# Designing a minibinder against a MarR family regulator

The target is a MarR family DNA-binding transcriptional regulator from Eubacteriales.

Target sequence: MRISDYLAMTKDTMSAYNRMCEPVLLKYDIPQVSFDILMFLENNPEFCTAQEISEVRGIKKNLVSVHVEKLVRASLLRRGTVSGDRRKISLAVTEKARPIIEAGLAAQQKFYERLTAGISEEDWAVYKRMNEHLAKNVREVLKEQD

Starting binder: MSEEERKEEIKELVKAIRELKAKVKELMEEARKNGASKELRPEILIGAFFLFNLQIELFFILPFGN

Predicted structure:
Amino acid sequence: MRISDYLAMTKDTMSAYNRMCEPVLLKYDIPQVSFDILMFLENNPEFCTAQEISEVRGIKKNLVSVHVEKLVRASLLRRGTVSGDRRKISLAVTEKARPIIEAGLAAQQKFYERLTAGISEEDWAVYKRMNEHLAKNVREVLKEQD
Amino acid sequence: MSEEERKEEIKELVKAIRELKAKVKELMEEARKNGASKELRPEILIGAFFLFNLQIELFFILPFGN
Repeated sequence: MRISDYLAMTKDTMSAYNRMCEPVLLKYDIPQVSFDILMFLENNPEFCTAQEISEVRGIKKNLVSVHVEKLVRASLLRRGTVSGDRRKISLAVTEKARPIIEAGLAAQQKFYERLTAGISEEDWAVYKRMNEHLAKNVREVLKEQD
Repeated sequence: MSEEERKEEIKELVKAIRELKAKVKELMEEARKNGASKELRPEILIGAFFLFNLQIELFFILPFGN
């Protein structure tokens, strides 16, 4: 398997996910980036700021800002404050967003099922354990050479 | 695992992916400049393999990483 194949597999995985989410985007007339922000906040309650969305989800800061404003104006997001820092703005999904989020969760579950089809739970567990070991070995290489 | 520990693990994974991506990109650029069509493959292949596998791990943690 060539190196270009690994890079393409990553891109293809993202494209397949986006394609499976398209029916939700069309039904609710919502841009992909706005949908991605809603789902990120739903699935990752430990992260709640625009900076965290940008850093962890990997969306450019200005694009996060534009779509957060759109979502707030549509009453799909609500702004609040972070405990202990009145200058940091927290973001929370609203009850109005719930139908979109539930449709998104269903699409994400279908994507997960399609991605893992034909892979046993045992083989998947081995795959995950192998990747943890490889990640550890890569970090050791990056730290130093003996 | 506590929520704080999970949050830190995710941040470390994202950071590791970004660093590995930058390194793979650097190696690919170096190979292209030197016209090395054949024999920089071991380092680049290994890097791309880990990048793909780490990004797949992130997809299952965040459902939808970069």

All structures and outcomes here are computed predictions, not verified by measurement.

## 1. Binder positions 21, 50 and 65

With glutamate in place of Lys21, leucine in place of Phe50 and arginine in place of Gly65, predicted binding is essentially unchanged. The start has no reliable docking position. Here Leu50 lies against target Asn131, Leu134 and Val138, while the new charges find no lasting partners. The start remains the parent.

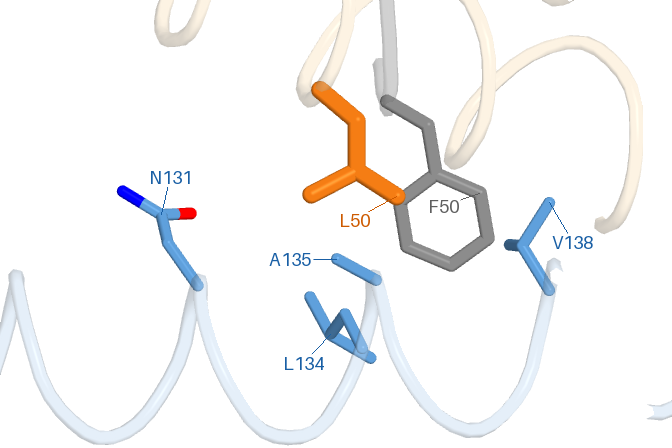
Leucine in place of Phe50 near target Asn131, Leu134 and Val138, with the old side chain gray, the new one orange and target residues blue. Only one of the repeated predictions is pictured each time, with dashes for its possible hydrogen bonds; a bond that most other predictions lack is treated as absent in the text.

## 2. Binder positions 49, 50 and 66

According to the prediction, isoleucine in place of Phe49, methionine in place of Phe50 and valine in place of Asn66 make little difference to binding. Neither candidate nor parent docks convincingly, so these side chains are hard to judge. The parent stays.

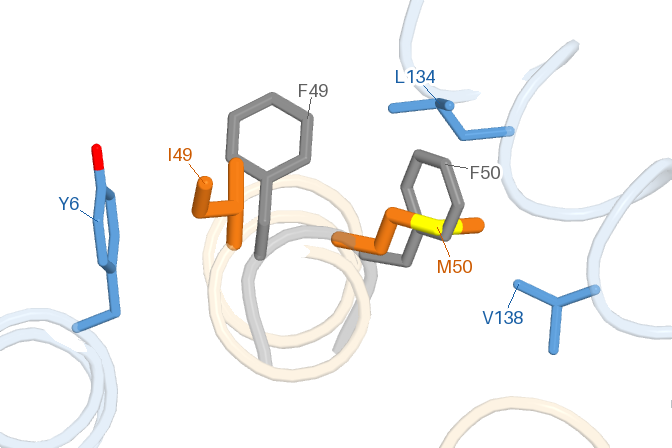
Isoleucine at 49 and methionine at 50, with target Tyr6, Leu134 and Val138.

## 3. Binder positions 49, 62 and 64

With isoleucine in place of Phe49, phenylalanine in place of Leu62 and arginine in place of Phe64, the modelled grip neither tightens nor loosens. Reshuffling the second helix this way still yields no defined interface, and nothing is kept.

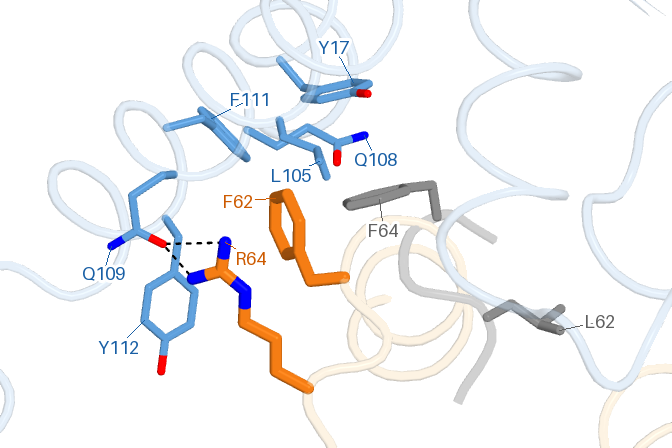
Phenylalanine at 62 and arginine at 64 near target Tyr17, Gln108 and Tyr112, with the old binder overlaid on the new pose.

## 4. Binder positions 18 and 60

This candidate has leucine in place of both Arg18 and Phe60; predicted binding is diminished. Without a trustworthy pose on either side, contacts cannot explain why. Both substitutions are dropped.

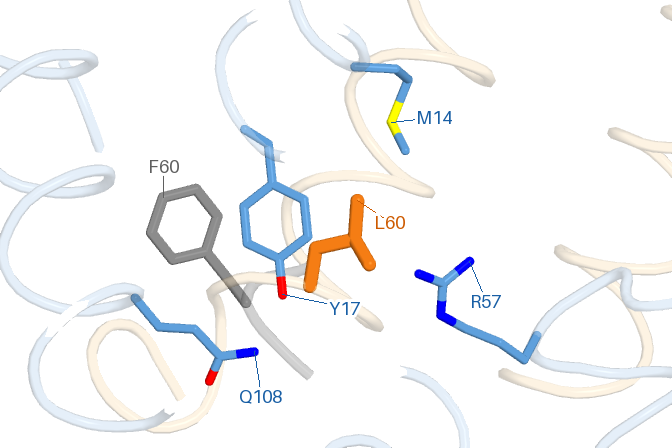
Leucine in place of Phe60 near target Met14, Tyr17 and Arg57, with the old binder overlaid on the new pose.

## 5. Binder positions 52, 63 and 64

Relative to the parent, valine in place of Phe52, phenylalanine in place of Pro63 and tyrosine in place of Phe64 greatly strengthen the predicted association. A defined interface appears. Val52 sits against target Tyr6 and Met9, and Phe63 against target Tyr17 and Arg57. Tyr64 rests on target Gln108 and Tyr112 and hydrogen bonds to the Gln108 backbone.

Removing proline may steady the end of the second helix, and tyrosine adds a hydrogen-bonding hydroxyl, but the contributions cannot be separated. This becomes the parent.

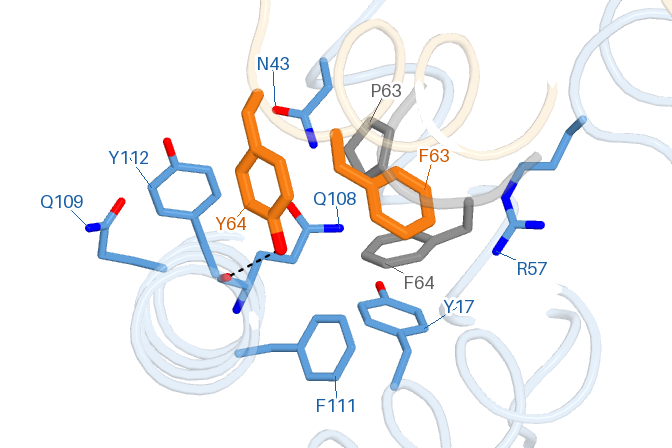
Phenylalanine at 63 and tyrosine at 64 near target Tyr17, Arg57, Gln108 and Tyr112, with the old binder overlaid on the new pose.

## 6. Binder positions 38, 52 and 62

Versus the parent, the candidate with alanine in place of Lys38, leucine in place of Val52 and valine in place of Leu62 is probably the weaker binder. All three positions keep their partners, including target Phe40 and Val56 for position 62. Elsewhere, binder Lys11 loses target Phe47 while other contacts form. Shorter, beta-branched valine may fit position 62 less well, though the contacts give no clear cause. The parent stays.

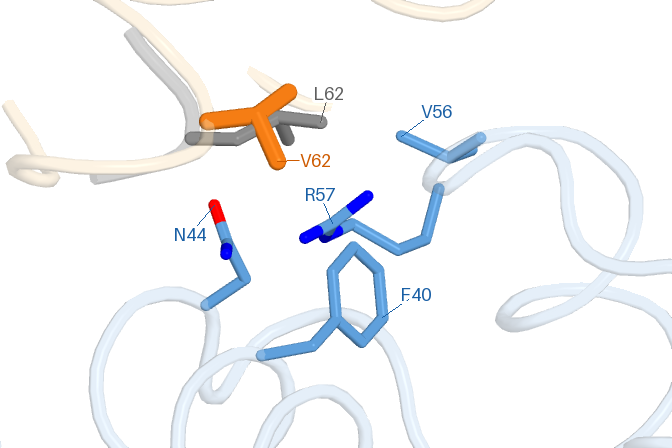
Valine in place of Leu62, with target Phe40, Asn44 and Val56.

## 7. Binder position 57

When glutamine in place of Glu57 is introduced, predicted binding hardly changes. The glutamate has no steady partner, and the glutamine only brushes target Lys128, Asn131 and Glu132. The charge here seems to matter little, and Glu57 stays.

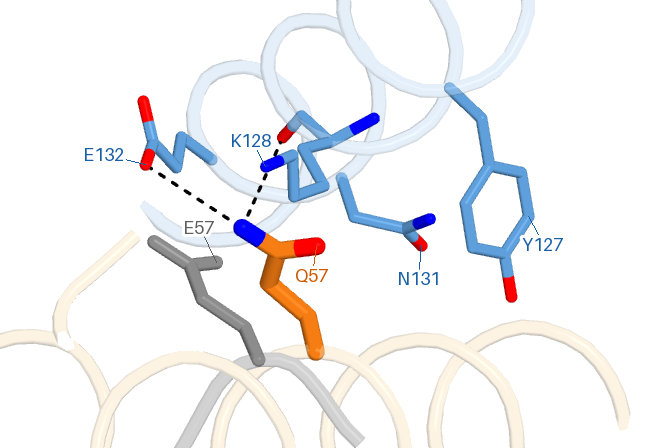
Glutamine in place of Glu57, with target Lys128, Asn131 and Glu132.

## 8. Binder positions 14, 45 and 50

According to the prediction, arginine in place of Val14, alanine in place of Leu45 and histidine in place of Phe50 make binding far worse. In the parent, Val14 meets target Val56, Leu45 meets target Ile3 and Tyr6, and Phe50 meets target Leu134. Adding charge, shrinking and adding polarity at these greasy contacts plausibly explains why the pose becomes uncertain. None is kept.

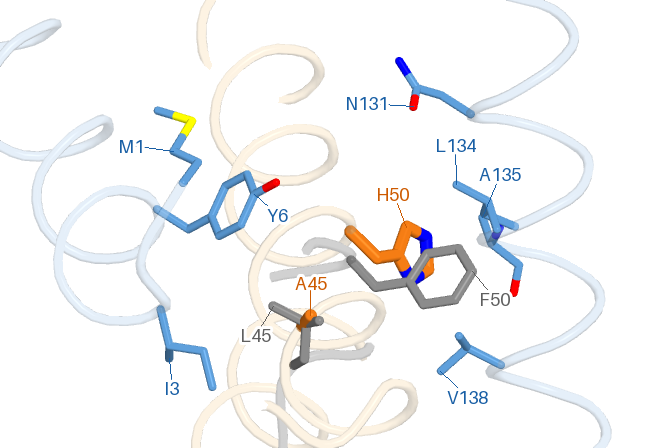
Alanine at 45 and histidine at 50, with target Ile3, Tyr6 and Leu134.

## 9. Binder positions 53 and 58

With glutamate in place of Asn53 and glutamine in place of Leu58, the modelled grip loosens sharply. The parent's Asn53 hydrogen bonds to target Tyr127, while Leu58 only grazes target Val56. The candidate lacks a reliable pose, perhaps because it buries a charge or because Leu58 supports the binder's own fold. The parent stays.

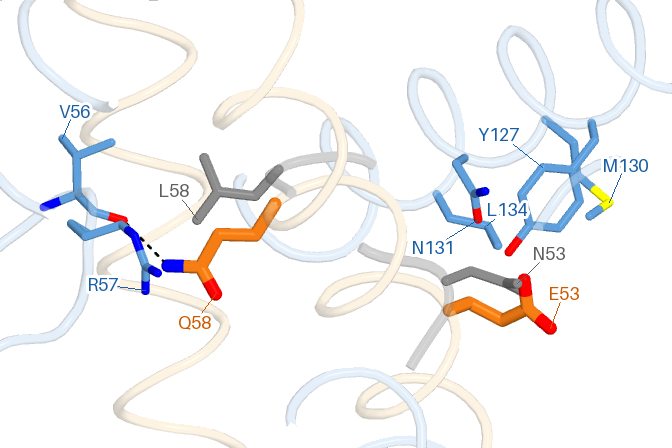
Glutamate at 53 and glutamine at 58, with target Val56 and Tyr127.

## 10. Binder positions 3, 59 and 63

This candidate has lysine in place of Glu3, asparagine in place of Phe59 and tyrosine in place of Phe63; predicted binding is greatly diminished. In the parent, Glu3 touches target Glu46, Phe59 lies against target Tyr17 and Phe111, and Phe63 meets target Tyr17 and Arg57. Docking becomes uncertain, and losing the ring at 59 is a plausible but unisolated cause. All are discarded.

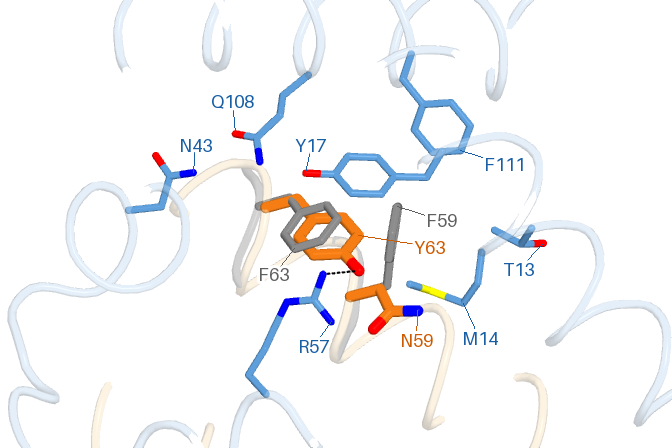
Asparagine at 59 and tyrosine at 63, with target Tyr17, Arg57 and Phe111.

## 11. Binder positions 14, 60 and 64

Relative to the parent, methionine in place of Val14, tyrosine in place of Phe60 and histidine in place of Tyr64 greatly weaken the predicted association. No dependable pose remains. Phe60 normally nestles among target Tyr112, Leu115 and Trp124, where a hydroxyl may be unwelcome. Histidine may miss Tyr64's hydrogen bond, and methionine may crowd target Val56. The parent stays.

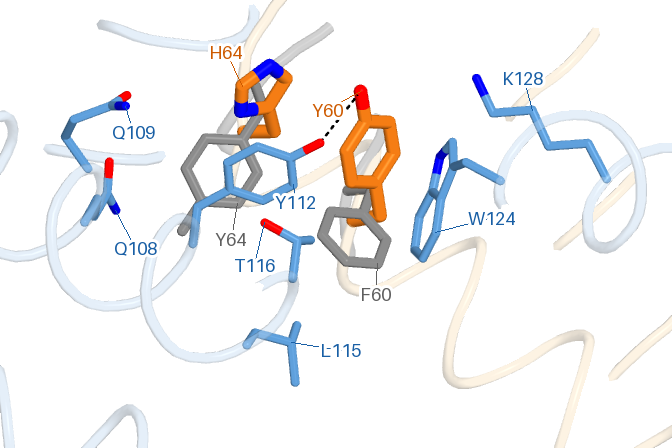
Tyrosine at 60 and histidine at 64, with target Gln108, Tyr112, Leu115 and Trp124.

## 12. Binder positions 39, 59 and 62

Versus the parent, the candidate with serine in place of Glu39, lysine in place of Phe59 and alanine in place of Leu62 is probably a much weaker binder. The pose is lost, including Glu39's hydrogen bond to the backbone of target Ile3. Lysine brings charge to an aromatic patch, and alanine likely leaves a gap beside target Phe40 and Val56. None carries forward.

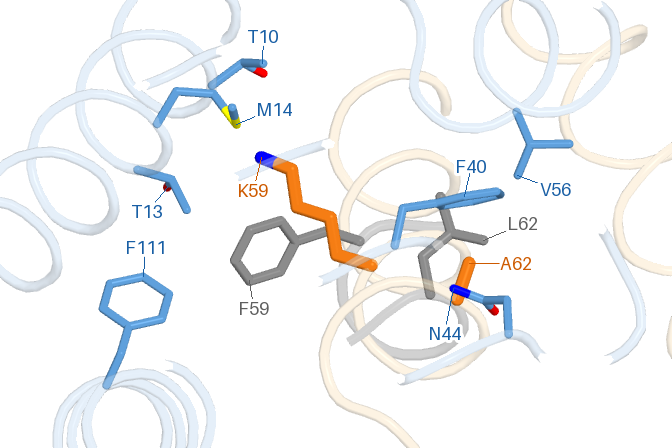
Lysine at 59 and alanine at 62, with target Phe40, Val56 and Phe111.

## 13. Binder positions 11 and 50

When leucine in place of Lys11 and methionine in place of Phe50 are introduced, predicted binding improves. Position 11 still meets target Phe47 and position 50 target Leu134, although binder Lys7 loses a hydrogen bond to the backbone of target Glu46. Leucine may suit the aromatic ring better than lysine, and flexible methionine may settle more easily. Met50 also appears in candidate 2 without benefit, but that design lacks a defined pose. This is the new parent.

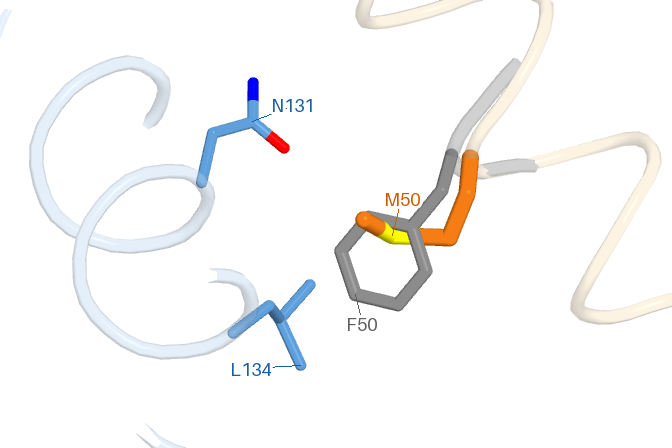
Methionine in place of Phe50, with target Asn131 and Leu134.

## 14. Binder positions 3, 49 and 56

According to the prediction, serine in place of Glu3, isoleucine in place of Phe49 and methionine in place of Ile56 give better binding. Ile56 only skims target Tyr127, whereas the longer Met56 packs against target Thr13. Ile49 retains target Tyr6, and Ser3 largely withdraws from target Glu46, possibly easing charge repulsion. Binder Glu39 and Tyr64 each give up a contact, yet the trio becomes the parent.

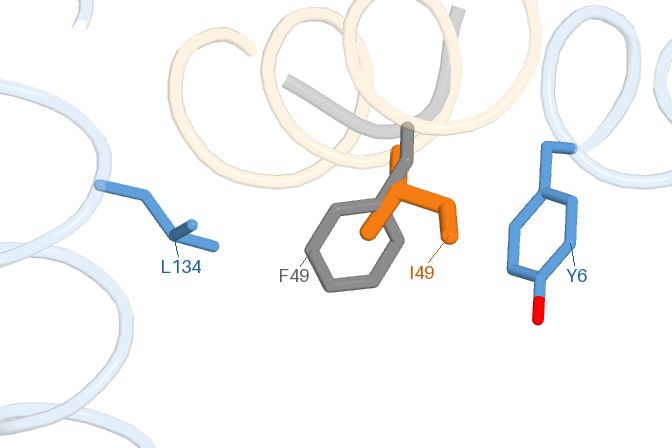
Isoleucine in place of Phe49, with target Tyr6 and Leu134.

## 15. Binder positions 6, 51 and 62

With glutamine in place of Arg6, lysine in place of Leu51 and glutamine in place of Leu62, the modelled grip loosens drastically. Docking turns unreliable. Neutral glutamine cannot reproduce Arg6's salt bridge to target Glu46, and a polar residue at 62 probably suits target Phe40 and Val56 poorly. Leu51 only brushes target Leu7, so its role is unclear. The parent stays.

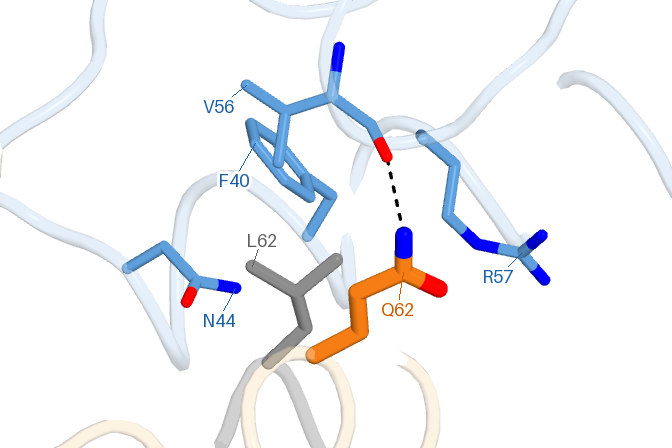
Glutamine in place of Leu62, with target Phe40, Asn44 and Val56.

## 16. Binder position 23

This candidate has arginine in place of Lys23; predicted binding is preserved. Neither side chain holds a contact with the target, and the charge is the same. Lys23 stays.

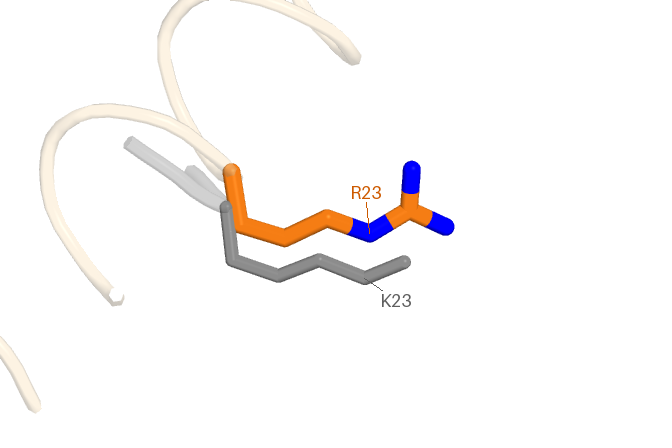
Arginine in place of Lys23, with no target residue close enough to draw.

## 17. Binder positions 6, 64 and 66

Relative to the parent, alanine in place of Arg6, valine in place of Tyr64 and arginine in place of Asn66 greatly weaken the predicted association. Ala6 loses the salt bridge to target Glu46 and the hydrogen bond to target Asn44. Val64 still touches target Tyr112 but loses Gln108 and its backbone hydrogen bond. Arg66 gives up a glancing contact with target Lys128. The losses at 6 and 64 likely dominate, and the parent stays.

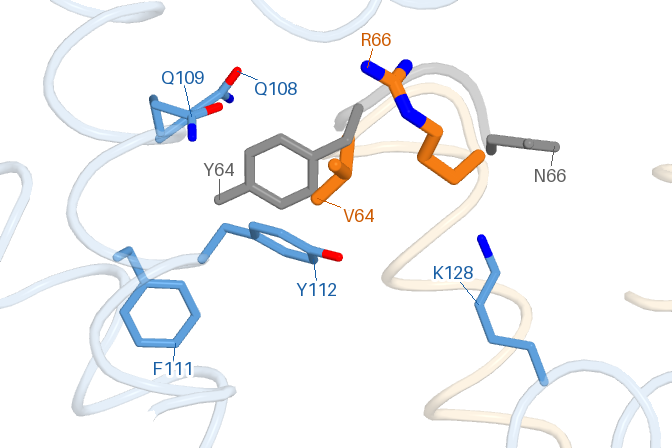
Valine at 64 and arginine at 66, with target Gln108, Tyr112 and Lys128.

## 18. Binder position 48

Versus the parent, the candidate with glutamine in place of Ala48 is probably the stronger binder. Both residues touch target Leu7, but the longer side chain seems to resettle the neighborhood. Binder Ile49 gains target Ile3, Val52 gains target Leu7, and Asn53 hydrogen bonds to target Tyr6. Binder Met28, Ile44 and Leu45 each lose a contact. As the sole substitution, Gln48 earns the credit and is kept.

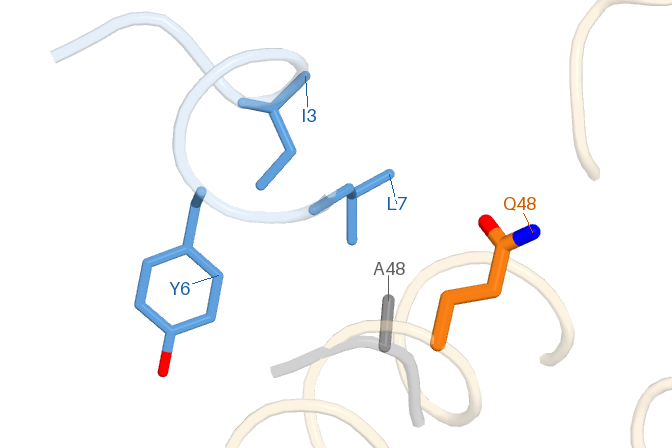
Glutamine in place of Ala48, with target Ile3, Tyr6 and Leu7.

## What this target wants from a binder

Candidate 18 is the best overall, predicted to bind far better than the start. It combines the substitutions of candidates 5, 13, 14 and 18.

Final binder: MSSEERKEEILELVKAIRELKAKVKELMEEARKNGASKELRPEILIGQIMLVNLQMELFFILFYGN

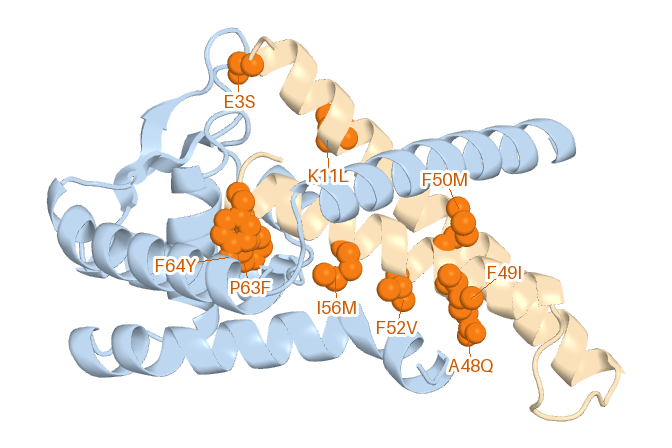
The whole final complex, with the target pale blue, the binder pale orange and side chains that differ from the start as orange spheres.

The predictions favor a largely hydrophobic second helix ending in an aromatic cluster. Binder Phe59 covers target Thr13, Met14, Phe111 and Leu115; Phe60 meets target Tyr112, Leu115 and Trp124; Phe63 meets target Met14, Tyr17 and Arg57; and Tyr64 bonds to the backbone of target Gln108. Beside them, binder Leu62 lies against target Phe40 and Val56.

Earlier in that helix, they favor nonaromatic hydrophobic residues at 45, 49, 50, 52 and 56, glutamine at 48, and neutral hydrogen bonders at 53 and 55 for target Tyr6 and Thr10. On the first helix, Arg6 and Lys7 pair with target Glu46 and Glu52, while Ile10, Leu11 and Val14 cover target Phe47 and Val56.

The predictions disfavor polar or smaller residues at 59 and 62, replacing Phe60 or Tyr64, and removing Arg6, though these warnings all come from combined substitutions. Conservative swaps at 23 and 57 are expected to do little.